User: The target is a DNA-binding helix-turn-helix protein from Eubacteriales: MESKDILALNLLRFRNDNNLSQEELAWKSGLSVKGYAQIERAEVQSSLKTLDKLSRGTGLSVLALLTHPSI

The starting binder is this nanobody: QVQLVESGGGLVQPGGSLRLSCAASGFTISSYIMTWVRQAPGKGPEWIATIILAGYTNYDDSTKGRFTISRDNAKNTLYLQMTSLKPEDTALYYCAKDTGGSLRELLSNKAYRGPGTQVTVSS

Structure prediction before any mutation:
Amino acid sequence: MESKDILALNLLRFRNDNNLSQEELAWKSGLSVKGYAQIERAEVQSSLKTLDKLSRGTGLSVLALLTHPSI
Amino acid sequence: QVQLVESGGGLVQPGGSLRLSCAASGFTISSYIMTWVRQAPGKGPEWIATIILAGYTNYDDSTKGRFTISRDNAKNTLYLQMTSLKPEDTALYYCAKDTGGSLRELLSNKAYRGPGTQVTVSS
Repeated sequence: MESKDILALNLLRFRNDNNLSQEELAWKSGLSVKGYAQIERAEVQSSLKTLDKLSRGTGLSVLALLTHPSI
Repeated sequence: QVQLVESGGGLVQPGGSLRLSCAASGFTISSYIMTWVRQAPGKGPEWIATIILAGYTNYDDSTKGRFTISRDNAKNTLYLQMTSLKPEDTALYYCAKDTGGSLRELLSNKAYRGPGTQVTVSS
């Protein structure tokens, strides 16, 4: 499991727990909808700058975004 | 034509088990994020579990350890194995292709979900 997969799982959980669309979460993070959707599908490697944007949009630390969801 | 059909619901006693199936046609399930969602009467939609393209899974805290999402790519079918069922699990269960909408948008658009299968947990 790569870091991009862990990030995708954590973002999906956050979005579903908060009943958000990809568009809403992309907006909160200062990302394009297309760019956010690629991250959520684990199609791209995210930069540290992008992780900081996602951290602001979700309110989760970068550590939390990259911590494997418990089984 | 994209189609999802859930099956395997029914009436069970508390502590029982069920396996839900979701047969997909018109698309390949391994190419999409797939999700189980449930809705009880008078409540909003509740996310249960997600499986991503690579096959990794995540669960809502209320069902973690009791429910297991899986897929069989050869059969193009998604599963939800449910154990230790409780009355609170009573709901209509939907299989959904995640297209980026919220849970409410997902349930309002039949193009992205099946008709659902009823699970009733009662003594």

Where do they meet?

Advisor: On a largely helical surface. The binder's CDR1, CDR2 and framework cover target Leu9, Leu12, Arg13 and their neighbours, while CDR3 runs along target Arg15 and Asn19 to Gln22. Numbering is sequential along each chain, without an antibody scheme. All structures and binding outcomes here are computational estimates, and none has been measured.

User: What does G101L do in CDR3?

Advisor: It is predicted to boost binding and becomes the baseline. Both glycine and leucine hydrogen-bond to target Arg15 through the backbone, so the contacts don't explain the gain. Leucine may restrain a flexible loop.

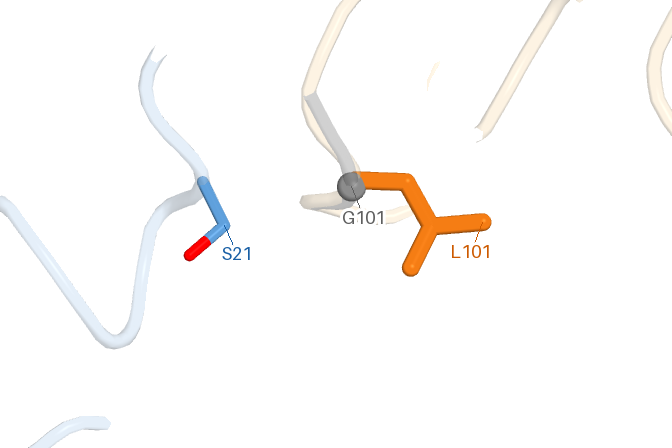
G101L near target Ser21, with the old residue gray, the new orange and the target's residues blue. The close-ups each come from a single predicted structure, whose polar contacts are dashed; the text goes by what most predictions agree on, which may be fewer bonds.

User: And T99S with R104S?

Advisor: The pair outperforms the baseline in silico and is carried forward. Binder Ser104 keeps the backbone hydrogen bond to target Asn19 and replaces arginine's packing there with a side-chain hydrogen bond. Binder position 99 gives up a marginal contact with target Gln22. A small hydroxyl plausibly suits the Asn19 amide, though either substitution could be responsible.

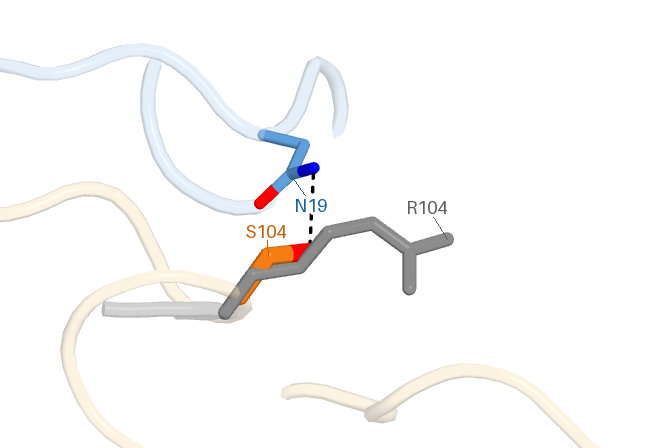
R104S beside target Asn19.

User: How does I52L fare in CDR2?

Advisor: Predicted affinity is much lower, so isoleucine stays. Binder Ile52 rests against target Asp5 and Leu9, whereas leucine retains only Leu9. Binder Asn58 gains a hydrogen bond to target Arg13, but binder Asp98 loses its salt bridge to target Arg15. The side chain's branching seems to matter for fit.

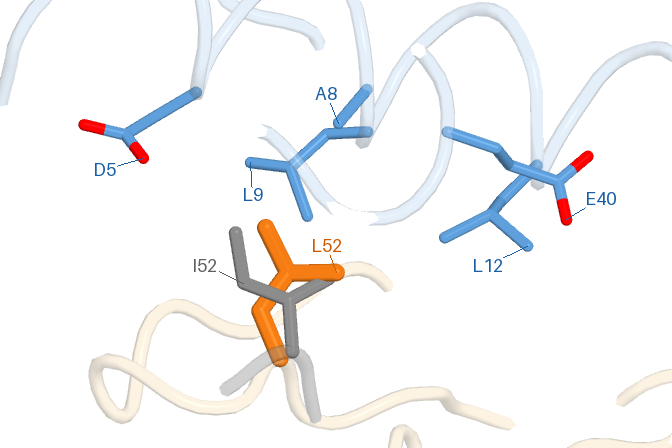
I52L among target Asp5, Leu9 and Leu12.

User: What about S102L?

Advisor: It is predicted to be severely damaging and is dropped. Binder Ser102 lies against target Asn19 and Leu20. The leucine variant cannot be placed reliably, so crowding at this loop is only a guess.

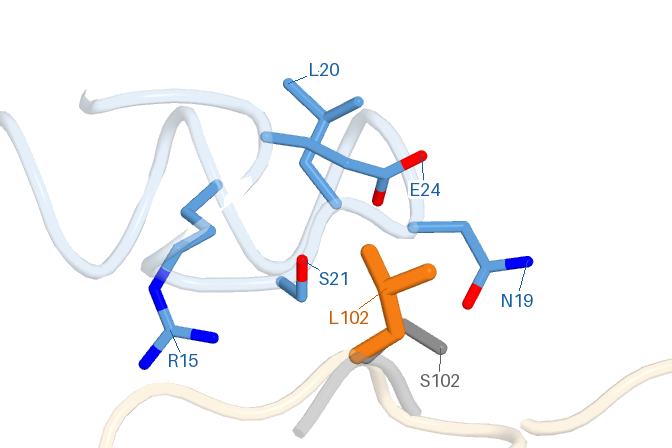
S102L laid onto the earlier design's pose, near target Asn19, Leu20 and Ser21.

User: What happens with L53T and N58D together?

Advisor: Predicted affinity is higher, and both join the baseline. Binder Asn58 touched target Leu9 and Pro69; aspartate keeps Pro69 and forms a salt bridge with target Arg13. Binder Thr53 grazes target Arg41, where leucine had no stable contact. Charge pairing is an appealing explanation, but this variant doesn't separate the substitutions.

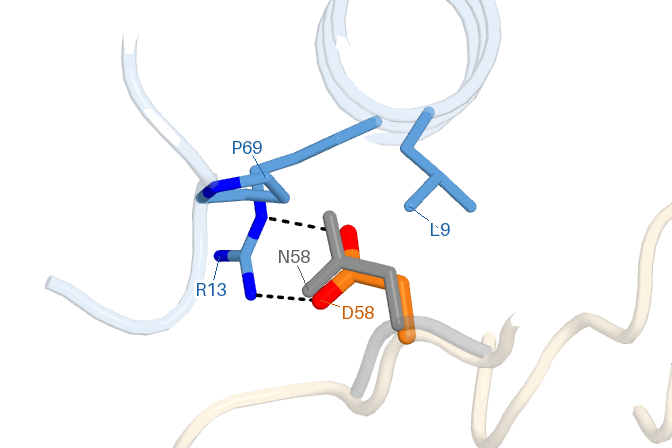
N58D with target Leu9, Arg13 and Pro69.

User: And S102V with S104F?

Advisor: This variant is far inferior by the score. Binder Val102 touches target Asn19, Leu20 and Ser21 as serine does, but Phe104 loses the hydrogen bonds to Asn19. Backbone bonds from binder Leu101 to target Arg15 and binder Leu103 to Asn19 also vanish, suggesting that the hydrophobic pair unsettles CDR3. Both serines stay.

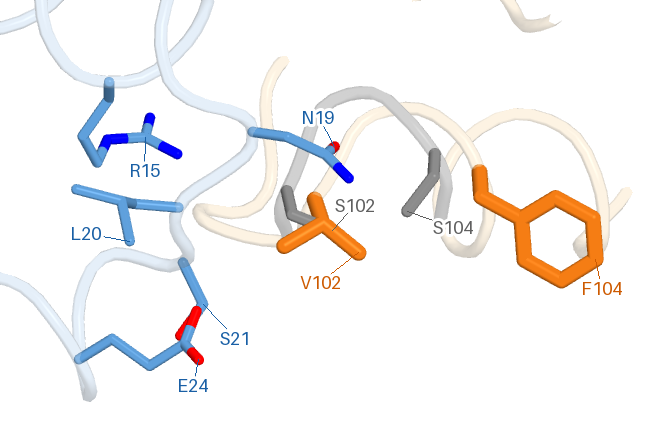
S102V and S104F near target Arg15, Asn19, Leu20 and Ser21.

User: What comes of I33Q plus S102H?

Advisor: They are predicted to diminish binding sharply, and neither is kept. Binder position 33 trades packing against target Leu12 and Arg41 for a hydrogen bond to target Glu40. Binder His102 keeps serine's contacts and adds a hydrogen bond to target Glu24, while binder Trp47 leaves target Arg13. The new polar bonds apparently cannot offset lost packing or added bulk.

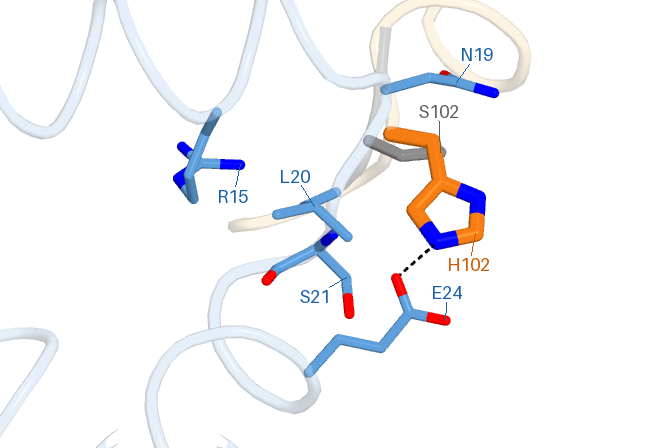
S102H near target Asn19, Leu20, Ser21 and Glu24.

User: How about I33R with D58G?

Advisor: The combination underperforms heavily in silico and is set aside. Binder Arg33 forms a salt bridge with target Glu40, but gives up isoleucine's packing and approaches the positive target Arg15. Binder Gly58 loses the salt bridge to target Arg13. Either change could be costly.

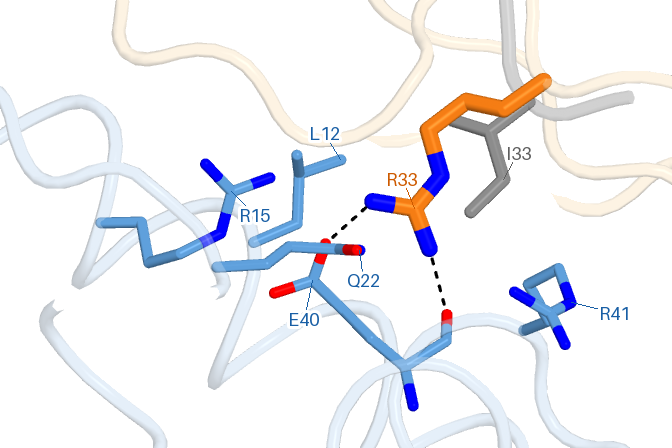
I33R among target Leu12, Arg15, Glu40 and Arg41.

User: And Y59W with S102V?

Advisor: Predicted affinity is far lower, so the baseline holds. Binder position 59 keeps its backbone hydrogen bond to target Arg13, and Val102 keeps serine's neighbours. Yet binder Leu101 loses its bond to target Arg15, and Ser104 its bonds to target Asn19. Similar losses in both valine variants suggest that branching at 102 disturbs the loop, although valine isn't tested alone.

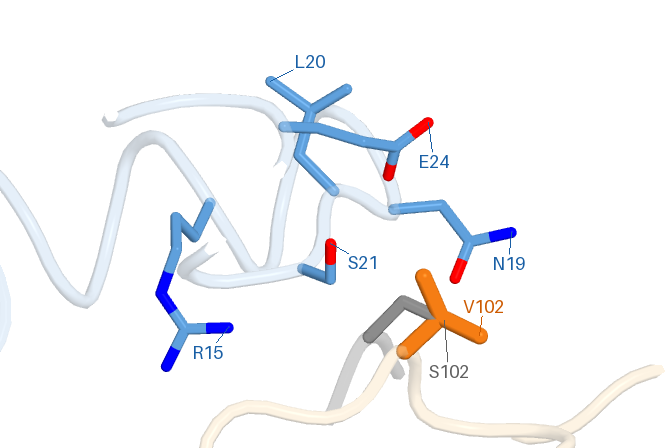
S102V near target Arg15, Asn19, Leu20 and Ser21.

User: What if D58N and S104R restore those starting residues?

Advisor: That is predicted to be very damaging, and neither is adopted. Binder Asn58 hydrogen-bonds to the backbone of target Leu9 but lacks the Arg13 salt bridge. Binder Arg104 still engages target Asn19, though without serine's side-chain-to-side-chain bond. This supports Asp58, Ser104 or both as contributors.

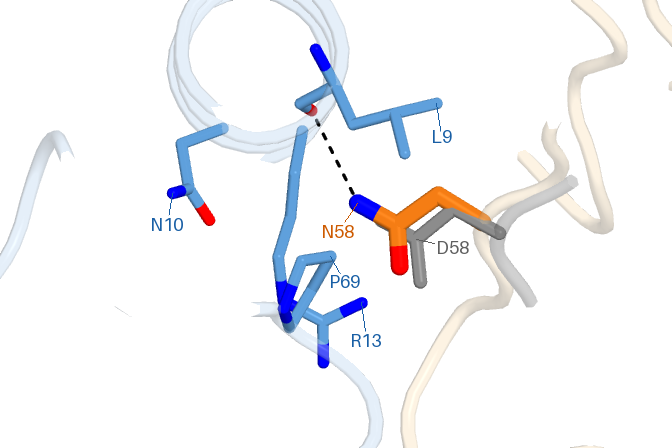
D58N with target Leu9, Arg13 and Pro69.

User: What do Y56N and G100Q do?

Advisor: They underperform in silico and are left out. Binder Asn56 still touches target Met1, but loses tyrosine's hydrogen bond to that residue's backbone and its contact with target Asp5. Binder Gln100 preserves the backbone bond to target Gln22 and adds packing. Asparagine may be too short, or the loop may prefer glycine.

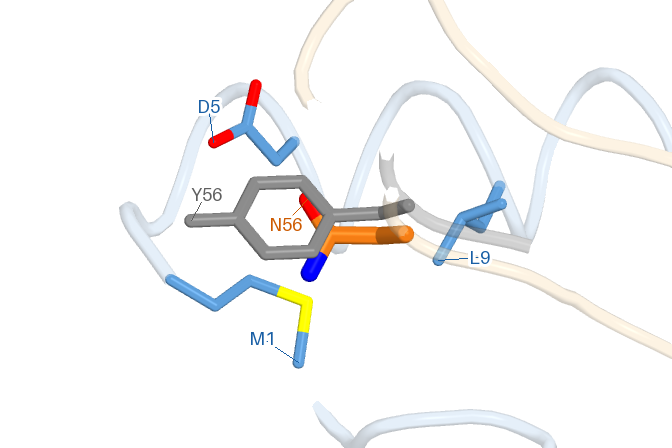
Y56N near target Met1, Asp5 and Leu9.

User: And L103E?

Advisor: It is predicted to diminish binding greatly, so leucine remains. Binder Glu103 keeps the backbone hydrogen bond to target Asn19 and adds contact with target Asn16, which leaves the drop unexplained. Partly burying an unpaired charge is one possibility.

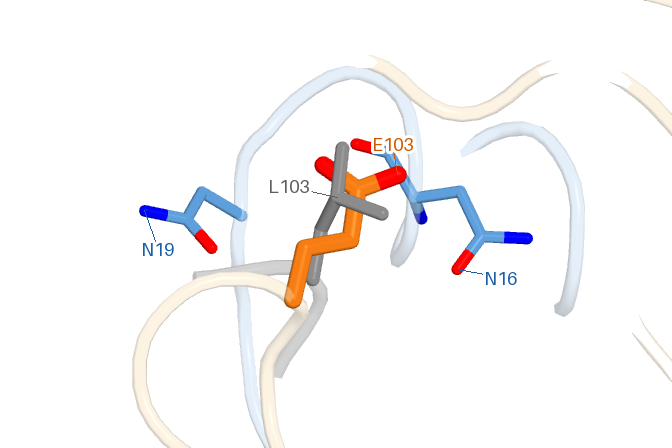
L103E beside target Asn16 and Asn19.

User: How does D58L with S104R compare?

Advisor: It is far inferior by the score and is discarded. Binder Leu58 nestles among target Leu9, Leu12, Arg13 and Pro69 but cannot form a salt bridge. Binder Arg104 exchanges serine's side-chain hydrogen bond to target Asn19 for packing. Broader contact seems a poor replacement for these polar interactions.

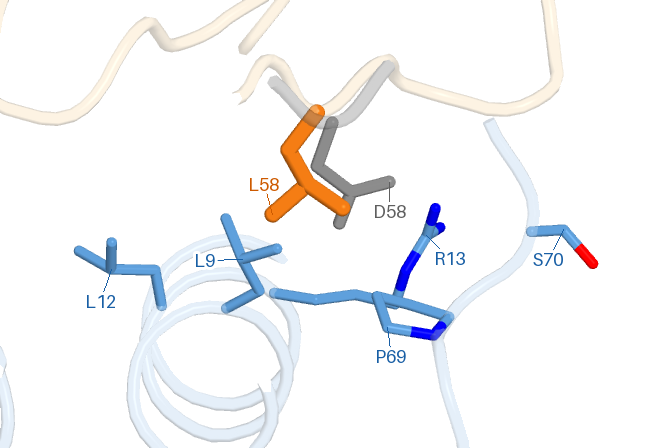
D58L among target Leu9, Leu12, Arg13 and Pro69.

User: What about I52V and G100D?

Advisor: Predicted affinity is lower, and the baseline is unchanged. The shorter binder Val52 only brushes target Leu9 and Leu12, losing isoleucine's fit against Asp5 and Leu9. Binder Asp100 keeps the backbone bond to target Gln22 and adds packing. Looser contact at 52 or the loss of glycine could account for it.

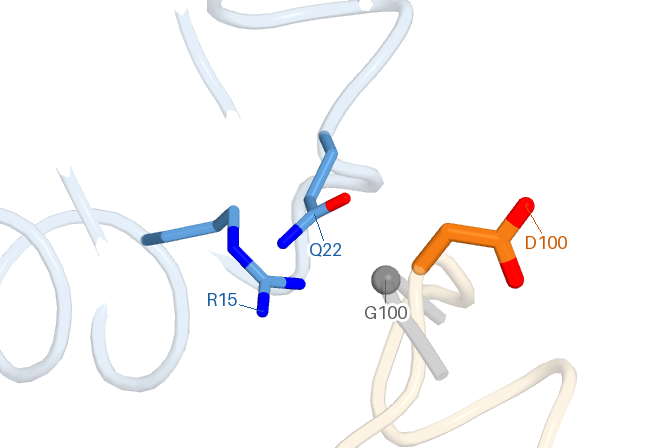
G100D near target Arg15 and Gln22.

User: And T57I?

Advisor: It is predicted to be tolerated, with essentially no change, and threonine is retained. Either side chain only skims target Leu9 and His68, so this binder position probably contributes little.

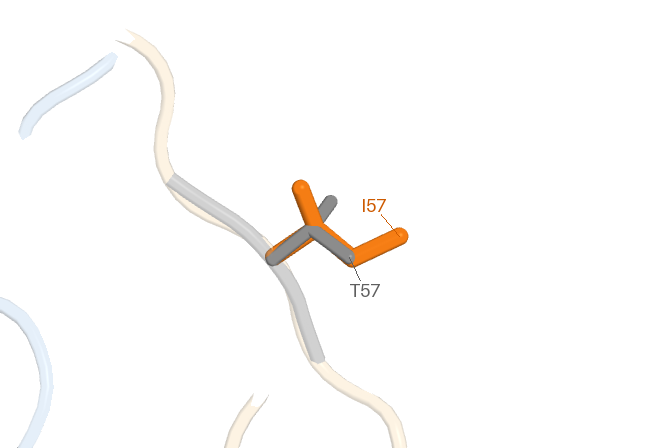
T57I, with no target residue close enough to be drawn.

User: What does D58G do alone?

Advisor: It is predicted to diminish binding, so aspartate stays. Glycine loses the salt bridge to target Arg13 and the contact with Pro69, and binder Ile52 slips off target Leu9. This isolates a contribution from Asp58 and suggests that I33R added to the larger drop when the two were paired.

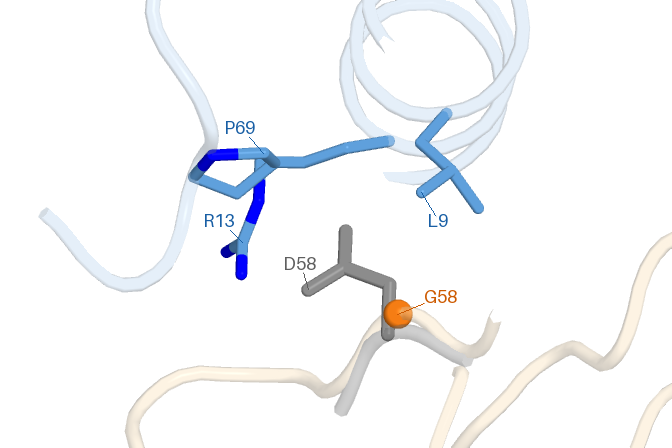
D58G with target Leu9, Arg13 and Pro69.

User: Which design is best overall?

Advisor: The one carrying L53T, N58D, T99S, G101L and R104S. Its predicted affinity is much higher than the starting nanobody's, and its interface is modelled with confidence. Its sequence is: QVQLVESGGGLVQPGGSLRLSCAASGFTISSYIMTWVRQAPGKGPEWIATIITAGYTDYDDSTKGRFTISRDNAKNTLYLQMTSLKPEDTALYYCAKDSGLSLSELLSNKAYRGPGTQVTVSS

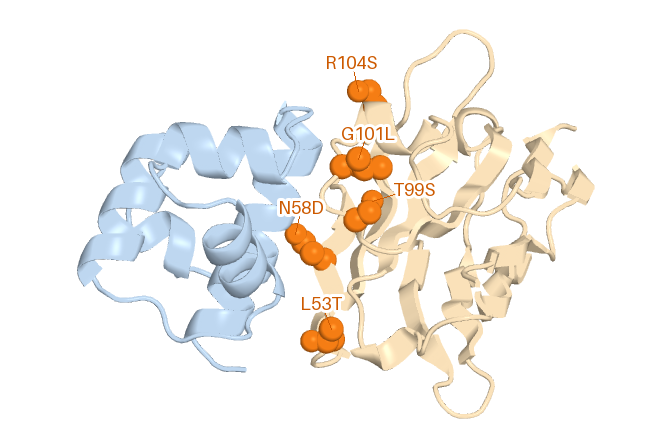
The whole final complex, with the target pale blue, the binder pale orange and side chains that differ from the start as orange spheres.

User: So what does this target want from a binder?

Advisor: The predictions favor negative charge facing target Arg13, supplied by binder Asp58 and Asp61. Around it they favor well-fitted hydrophobic and aromatic side chains: binder Ile33 against target Leu12 and Arg41, Trp47 against Arg13 and Asn16, Ile52 against Asp5 and Leu9, and Tyr56 reaching Met1.

In CDR3, they favor backbone hydrogen bonds to target Arg15, Asn19 and Gln22, from a loop with Gly100, leucines at 101 and 103, and small serines at 102 and 104.

They disfavor larger side chains at binder position 102, leucine at 52, glutamate at 103 and removing Asp58. Bulk at 104 and polar residues at 33 also look unfavorable, though that evidence comes only from combined substitutions.